This note concerns a bacterial PfkB family carbohydrate kinase and a nanobody modelled against it.

Target, numbered sequentially along the chain: MKVLNVGSLNIDHTYQLERIVAPGETITSKQMSVYAGGKGLNQSIAIARAGIEVYHAGKIGIDGQFLIELCNDSGVNSTFIETGVIPTGNAIIQVTSQGQNSIILYPGANRSLDKAWMTKF
Starting nanobody, numbered the same way: DVQLQASGGGSVQAGGSLRLSCVASQNLSLFAYVGWYRQVPGSQRERVALINGETEIYAGSVEGRFTISRDNAKNSIYLQMNNLKPEDSAVYYCRAMYYNSYWGQGTQVTVSS

Everything below is computational: a structure prediction model supplies both the structures and the verdicts on binding, and no assay stands behind either.

### Variant 1: Y33R

The first swap is Y33R, in CDR1 of the binder. In the starting design, which is the first incumbent, Y33 lies against target L70 and hydrogen-bonds to target D73.

The way I see it, Y33R is a large predicted loss for binding, and the incumbent stands. The model cannot place R33 reliably, so no new contacts can be read. Arginine could in principle answer the charge of D73, but it lacks the aromatic ring that Y33 sets against L70, and that is a possible reason for the loss.

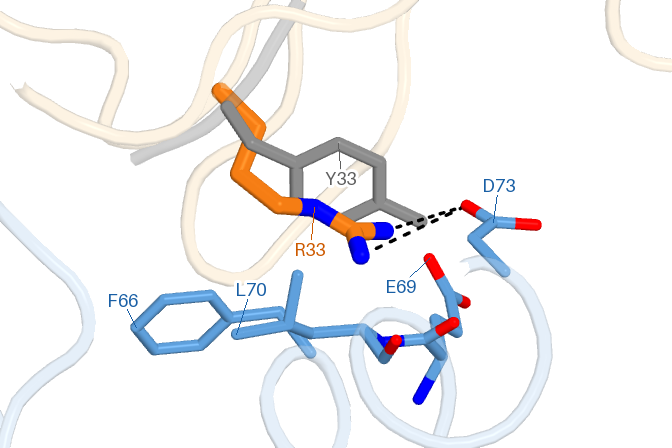
Close-up of Y33R, with the old side chain gray, the new one orange and target residues F66, E69, L70 and D73 blue. In every panel, a dashed line is a polar contact in that particular model; only those that persist from model to model count as bonds in the text.

### Variant 2: M97H

This variant carries M97H, in CDR3. M97 packs against F66 and E69 of the target, one aromatic neighbour and one acidic.

Per the model, M97H appears to boost predicted binding by a plain margin, and the swap is carried forward. H97 keeps both of the old neighbours and adds a hydrogen bond to E69. The likely reason is that histidine, being both aromatic and polar, suits this mixed pair better than methionine, which has no comparable way to engage the acid.

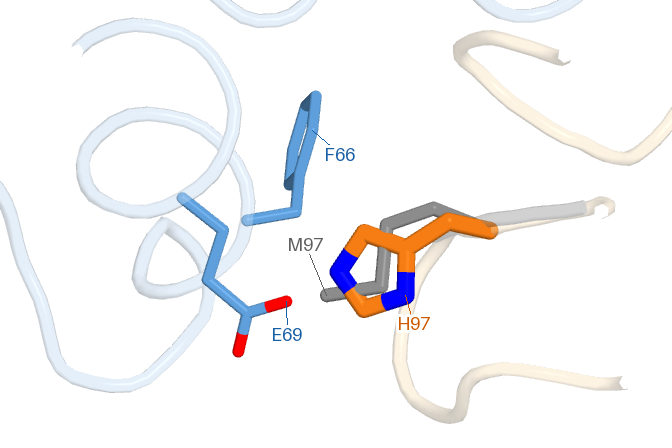
Close-up of M97H beside target residues F66 and E69.

### Variant 3: S29T and N52Y

Two swaps are made together: S29T in CDR1 and N52Y in CDR2. S29 packs on target Q31 and S33, hydrogen-bonds to the backbone of M32, and pairs backbone to backbone with V34. N52 hydrogen-bonds to the backbone of A36 and packs on A36 and L70.

Model output for S29T with N52Y: much improved predicted binding to the target. Both swaps are carried forward. T29 reproduces every contact of S29. Y52 gives up A36, keeps L70, reaches I45 and hydrogen-bonds to N42, while the binder's unchanged Y98 gains a hydrogen bond to target H13. A larger aromatic side chain at 52 plausibly helps by covering more nonpolar surface, but the pair was never separated, so neither swap can be credited alone.

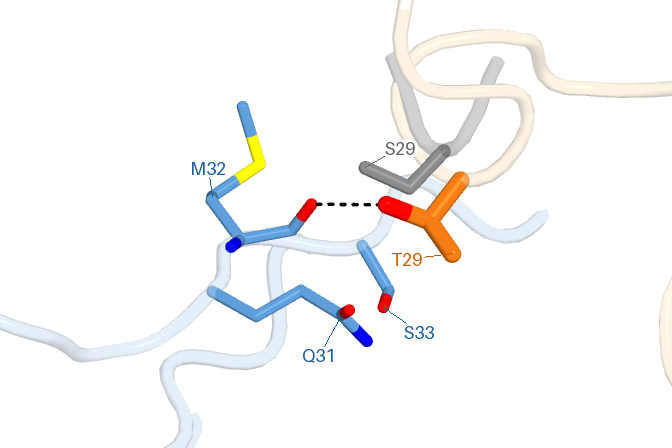
Close-up of S29T beside target residues Q31, M32 and S33.

### Variant 4: R95K

The swap is R95K, in CDR3. R95 forms salt bridges with two acidic target residues, E69 and D73.

Binding outlook for R95K: likely negative, a plain predicted loss, so R95 stays in the incumbent. K95 retains both salt bridges, and Y33 even gains packing on E69, though Y99 lets go of target D63. The listed contacts do not fully explain the result. One inference is that lysine, with a smaller charged group than arginine, serves two acids less well.

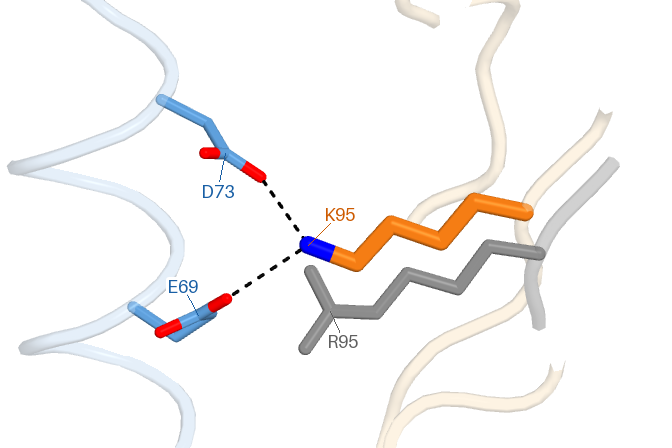
Close-up of R95K beside target residues E69 and D73.

### Variant 5: Y98G

Here Y98 in CDR3 is swapped for glycine, Y98G. In the incumbent, Y98 packs on target I11, V34 and F66 and hydrogen-bonds to H13.

Comment attached to Y98G: it seems to help predicted binding, by a plain margin, and it is carried forward. G98 itself keeps only a trace of contact with F66. Its neighbour Y99 leaves D63 and takes over at I11 and H13, including the hydrogen bond to H13. The likely reason is that removing one bulky tyrosine makes room for the next one, so the site still has its aromatic residue.

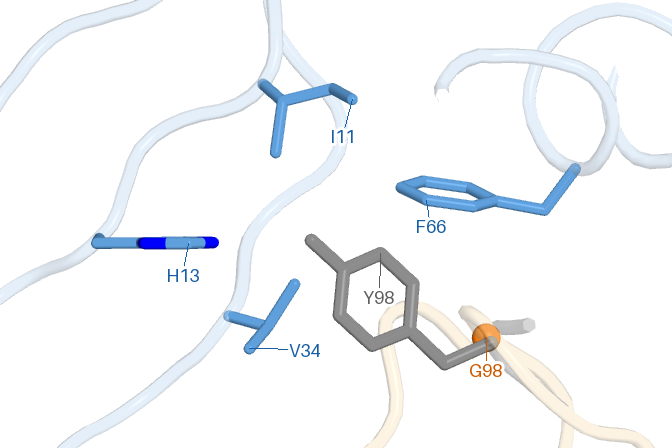
Close-up of Y98G beside target residues I11, H13, V34 and F66.

### Variant 6: L50Q

The swap is L50Q, in CDR2. L50 packs on L70 and D73 of the target.

Our model suggests that L50Q strongly hinders recognition of the target, and the incumbent keeps L50. Q50 has no dependable modelled position, so its contacts cannot be described. Glutamine is of similar size to leucine but polar, which probably makes it a poorer partner for L70.

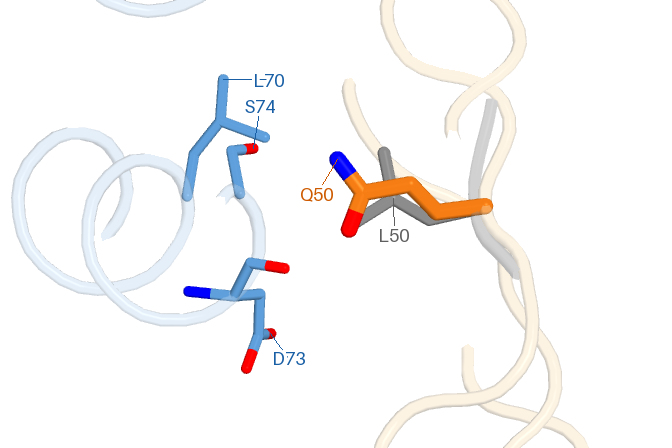
Close-up of L50Q, the variant laid onto the earlier design's pose, with target residues L70, D73 and S74.

### Variant 7: A32Y and T55E

Two swaps come together again: A32Y in CDR1 and T55E in CDR2. A32 packs on target F66, and T55 packs on target R49.

The way I see it, A32Y with T55E is a large predicted loss for binding, and neither is kept. Y32 holds F66 and adds V34, yet E55 has only a faint contact with R49 despite the opposite charges. Elsewhere L30 loses M32, L50 loses L70, and the backbone hydrogen bond from E56 to R49 disappears. The added bulk at 32 may disturb its surroundings, but this variant cannot say which swap does the harm.

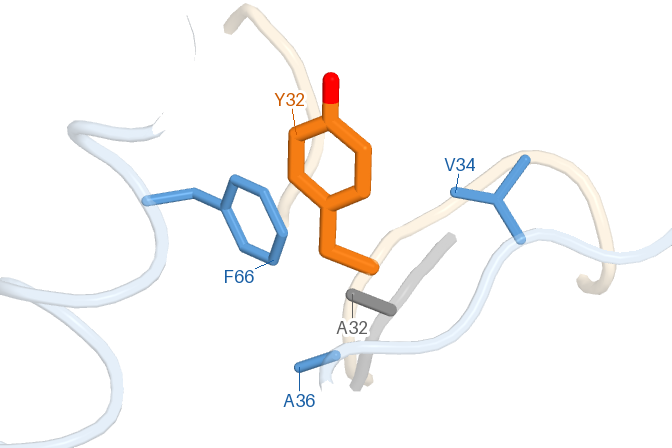
Close-up of A32Y beside target residues V34, A36 and F66.

### Variant 8: L50P and H97I

This variant pairs L50P in CDR2 with H97I in CDR3. L50 packs on L70 and D73; H97 packs on F66 and E69 and hydrogen-bonds to E69.

Per the model, L50P with H97I appears to compromise predicted binding severely, and the incumbent is unchanged. Neither new residue can be positioned with any certainty. Isoleucine cannot make a side-chain hydrogen bond to E69, and proline is a smaller, more rigid stand-in for leucine; either could contribute, and the blame cannot be divided.

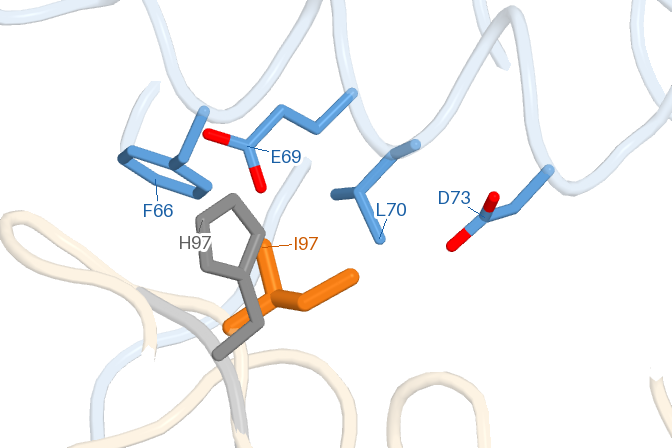
Close-up of H97I beside target residues F66, E69, L70 and D73.

### Variant 9: Y99N

The swap is Y99N, in CDR3. Since Y98G, Y99 packs on I11, H13, V34 and F66 and hydrogen-bonds to H13.

Model output for Y99N: badly impaired predicted binding to the target, so Y99 remains. N99 only grazes D63 and F66. In CDR2, E56 loses its backbone hydrogen bond to R49 and I57 loses its packing there. Asparagine is probably too small and too polar to fill the space of an aromatic ring among largely nonpolar neighbours.

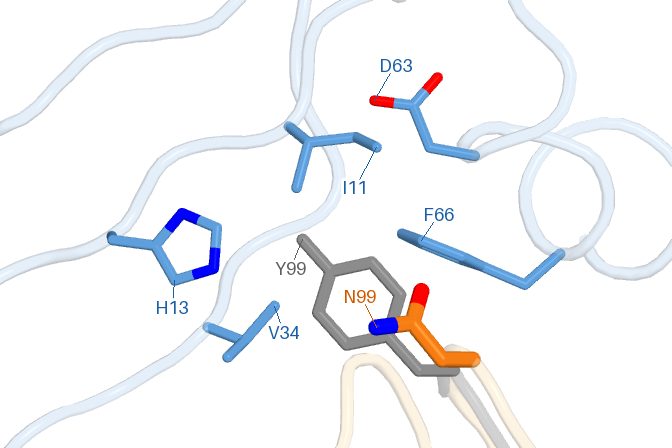
Close-up of Y99N beside target residues I11, H13, V34, D63 and F66.

### Variant 10: A32M

Position 32 in CDR1 is changed on its own this time, with A32M. The small A32 packs on target F66.

Binding outlook for A32M: likely negative, with a large predicted loss, and A32 stays. M32 touches more of the target, namely A36, F66, L67 and L70, and Y52 gains a hydrogen bond to the backbone of A36. But T29 loses its pairing with V34, its hydrogen bond to the backbone of M32 and its packing on S33, gaining only a hydrogen bond to Q31. The larger side chain seems to cost more in neighbouring contacts than it earns.

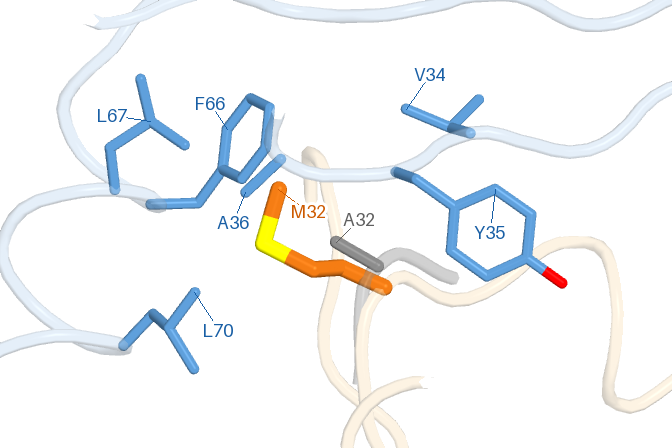
Close-up of A32M beside target residues V34, Y35, A36, F66, L67 and L70.

### Variant 11: I57T

The swap is I57T, in CDR2. I57 packs on target R49 and S74.

Comment attached to I57T: it seems to hurt predicted binding, plainly though not drastically, and I57 is retained. T57 still packs on R49 but no longer on S74. Threonine's smaller, more polar side chain probably covers less of this edge.

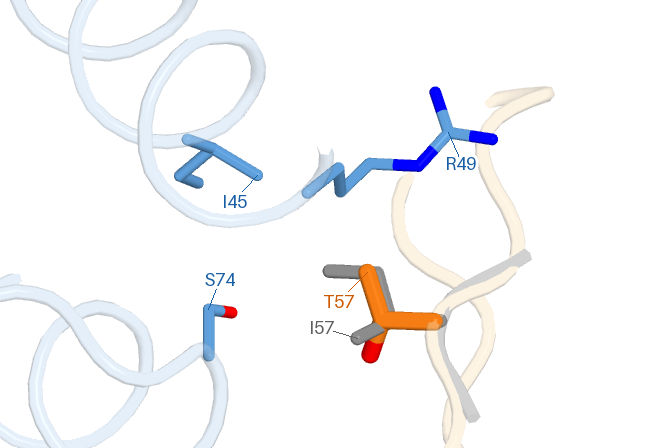
Close-up of I57T beside target residues I45, R49 and S74.

### Variant 12: L50A

The swap is L50A, back in CDR2, where L50 packs on L70 and D73.

Our model suggests that L50A strongly hinders recognition of the target, and L50 stays. A50 cannot be placed reliably. Alanine is nonpolar like leucine but much smaller, so the likely shortfall here is bulk.

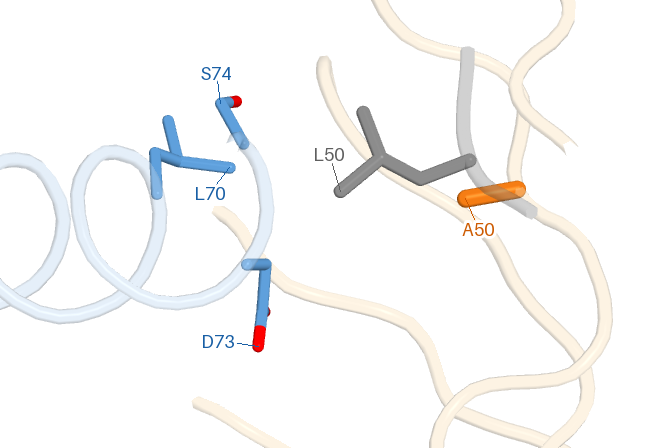
Close-up of L50A beside target residues L70, D73 and S74.

### Variant 13: E56D

The swap is E56D, in CDR2. E56 meets the target through its backbone, which hydrogen-bonds to R49.

The way I see it, E56D is a predicted non-event for binding, and the incumbent keeps E56. D56 makes the same backbone hydrogen bond. Because the contact does not use the side chain, and both residues are acidic, little change is to be expected.

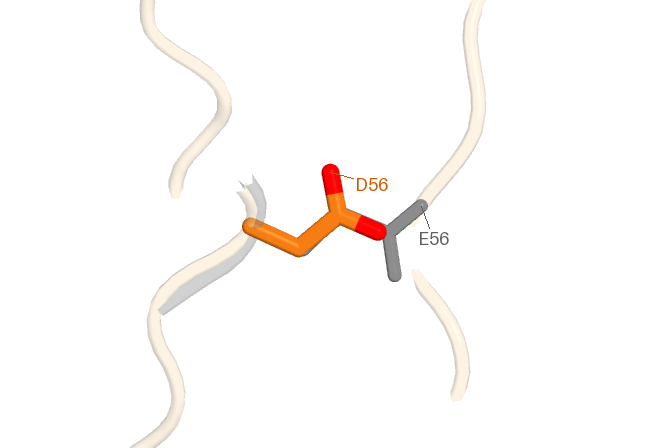
Close-up of E56D, where no target residue is close enough to be drawn.

### Variant 14: T29L and Y52R

Two swaps are combined: T29L in CDR1 and Y52R in CDR2. T29 packs on Q31 and S33, hydrogen-bonds to the backbone of M32 and pairs with the backbone of V34. Y52 hydrogen-bonds to N42 and packs on I45 and L70.

Per the model, T29L with Y52R appears to compromise predicted binding severely, and both are dropped. R52 keeps all the contacts of Y52 and adds a hydrogen bond to the backbone of A36, while R47 gains packing on D73. L29, however, is left with only loose contacts along residues 31 to 35, and L50 loses L70. Leucine has no side-chain hydrogen-bonding group, which may explain part of the loss, though the two swaps are not separated.

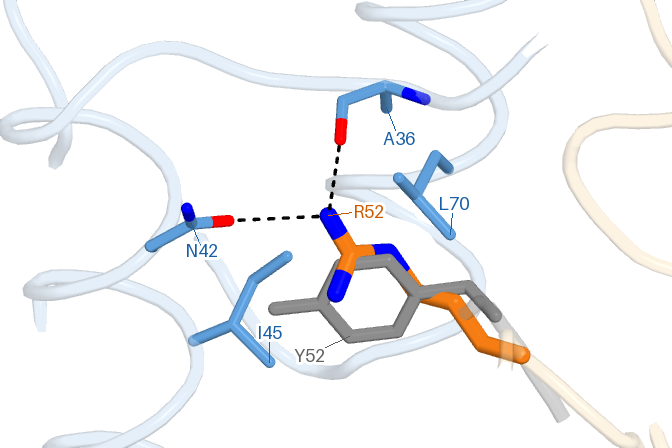
Close-up of Y52R beside target residues A36, N42, I45 and L70.

### Variant 15: Y99L

The swap is Y99L, in CDR3, where Y99 packs on I11, H13, V34 and F66 and hydrogen-bonds to H13.

Model output for Y99L: impaired predicted binding to the target, by a plain margin, so Y99 stays. L99 packs on D63 and F66 only, and the backbone hydrogen bond from E56 to R49 is lost. Leucine is nonpolar but has neither a ring nor a hydroxyl, so it probably cannot replace tyrosine's combined role.

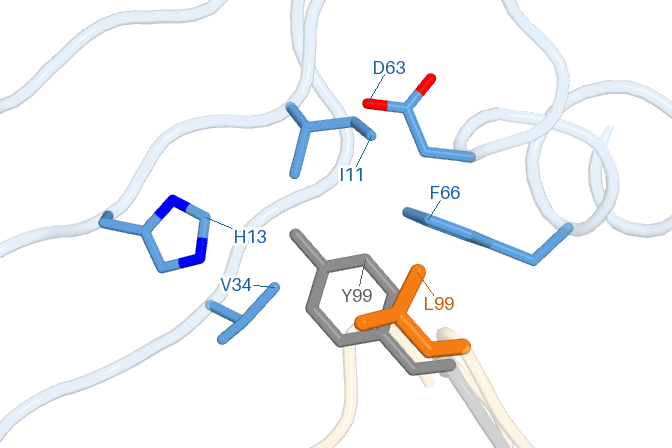
Close-up of Y99L beside target residues I11, H13, V34, D63 and F66.

### Variant 16: H97W

The swap is H97W, in CDR3. H97 packs on F66 and E69 and hydrogen-bonds to E69.

Binding outlook for H97W: likely negative, with a large predicted loss, and H97 is kept. The model finds no trustworthy position for W97. Tryptophan is aromatic too, but considerably larger, so size is the probable obstacle.

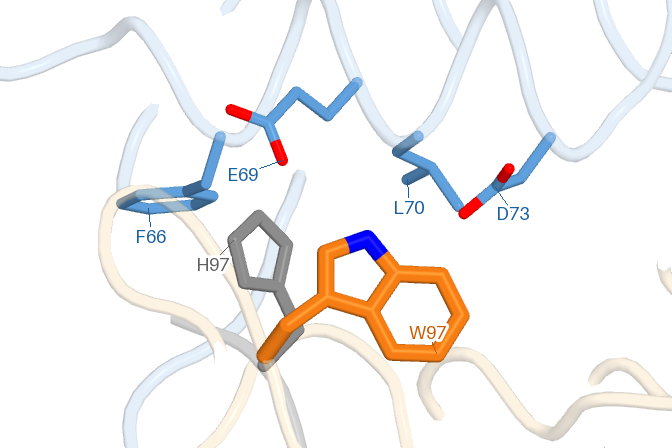
Close-up of H97W, the variant laid onto the earlier design's pose, with target residues F66, E69, L70 and D73.

### The final design

The best design is the incumbent left by Y98G. It carries M97H, S29T, N52Y and Y98G, and is predicted to bind far better than the starting nanobody.

Final nanobody: DVQLQASGGGSVQAGGSLRLSCVASQNLTLFAYVGWYRQVPGSQRERVALIYGETEIYAGSVEGRFTISRDNAKNSIYLQMNNLKPEDSAVYYCRAHGYNSYWGQGTQVTVSS

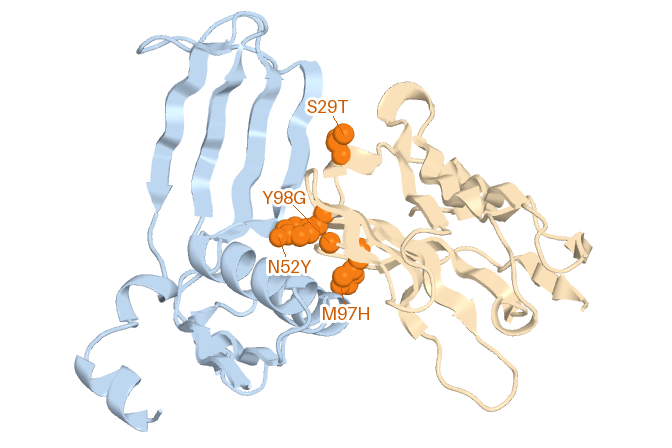
The whole final complex, target pale blue and binder pale orange, with the side chains that differ from the start as orange spheres.

### What this target wants from a binder

The predictions favor a nonpolar centre with polar and charged contacts around it. At binder position 50, leucine sits against target L70; polar glutamine and small alanine both fail, as does proline in a paired variant. Position 33 favors tyrosine over arginine, even with D73 nearby.

Around E69 and D73, arginine at 95 is preferred to lysine, and histidine at 97 to methionine or the larger tryptophan. Near I11, H13, V34 and F66, one tyrosine at 99 with glycine beside it at 98 is favored; asparagine and leucine at 99 both lose ground.

Position 32 favors small alanine: methionine alone is predicted to be harmful, and tyrosine fares badly alongside T55E. Position 57 favors isoleucine over threonine, while 56 tolerates either acid. Threonine at 29 and tyrosine at 52 belong to the best design, but they were only changed together, so their separate worth remains open.

The main things to avoid are polar or undersized replacements at 50, extra bulk at 32 or 97, and the loss of the tyrosine at 99. More contacts do not guarantee a better prediction, as A32M shows.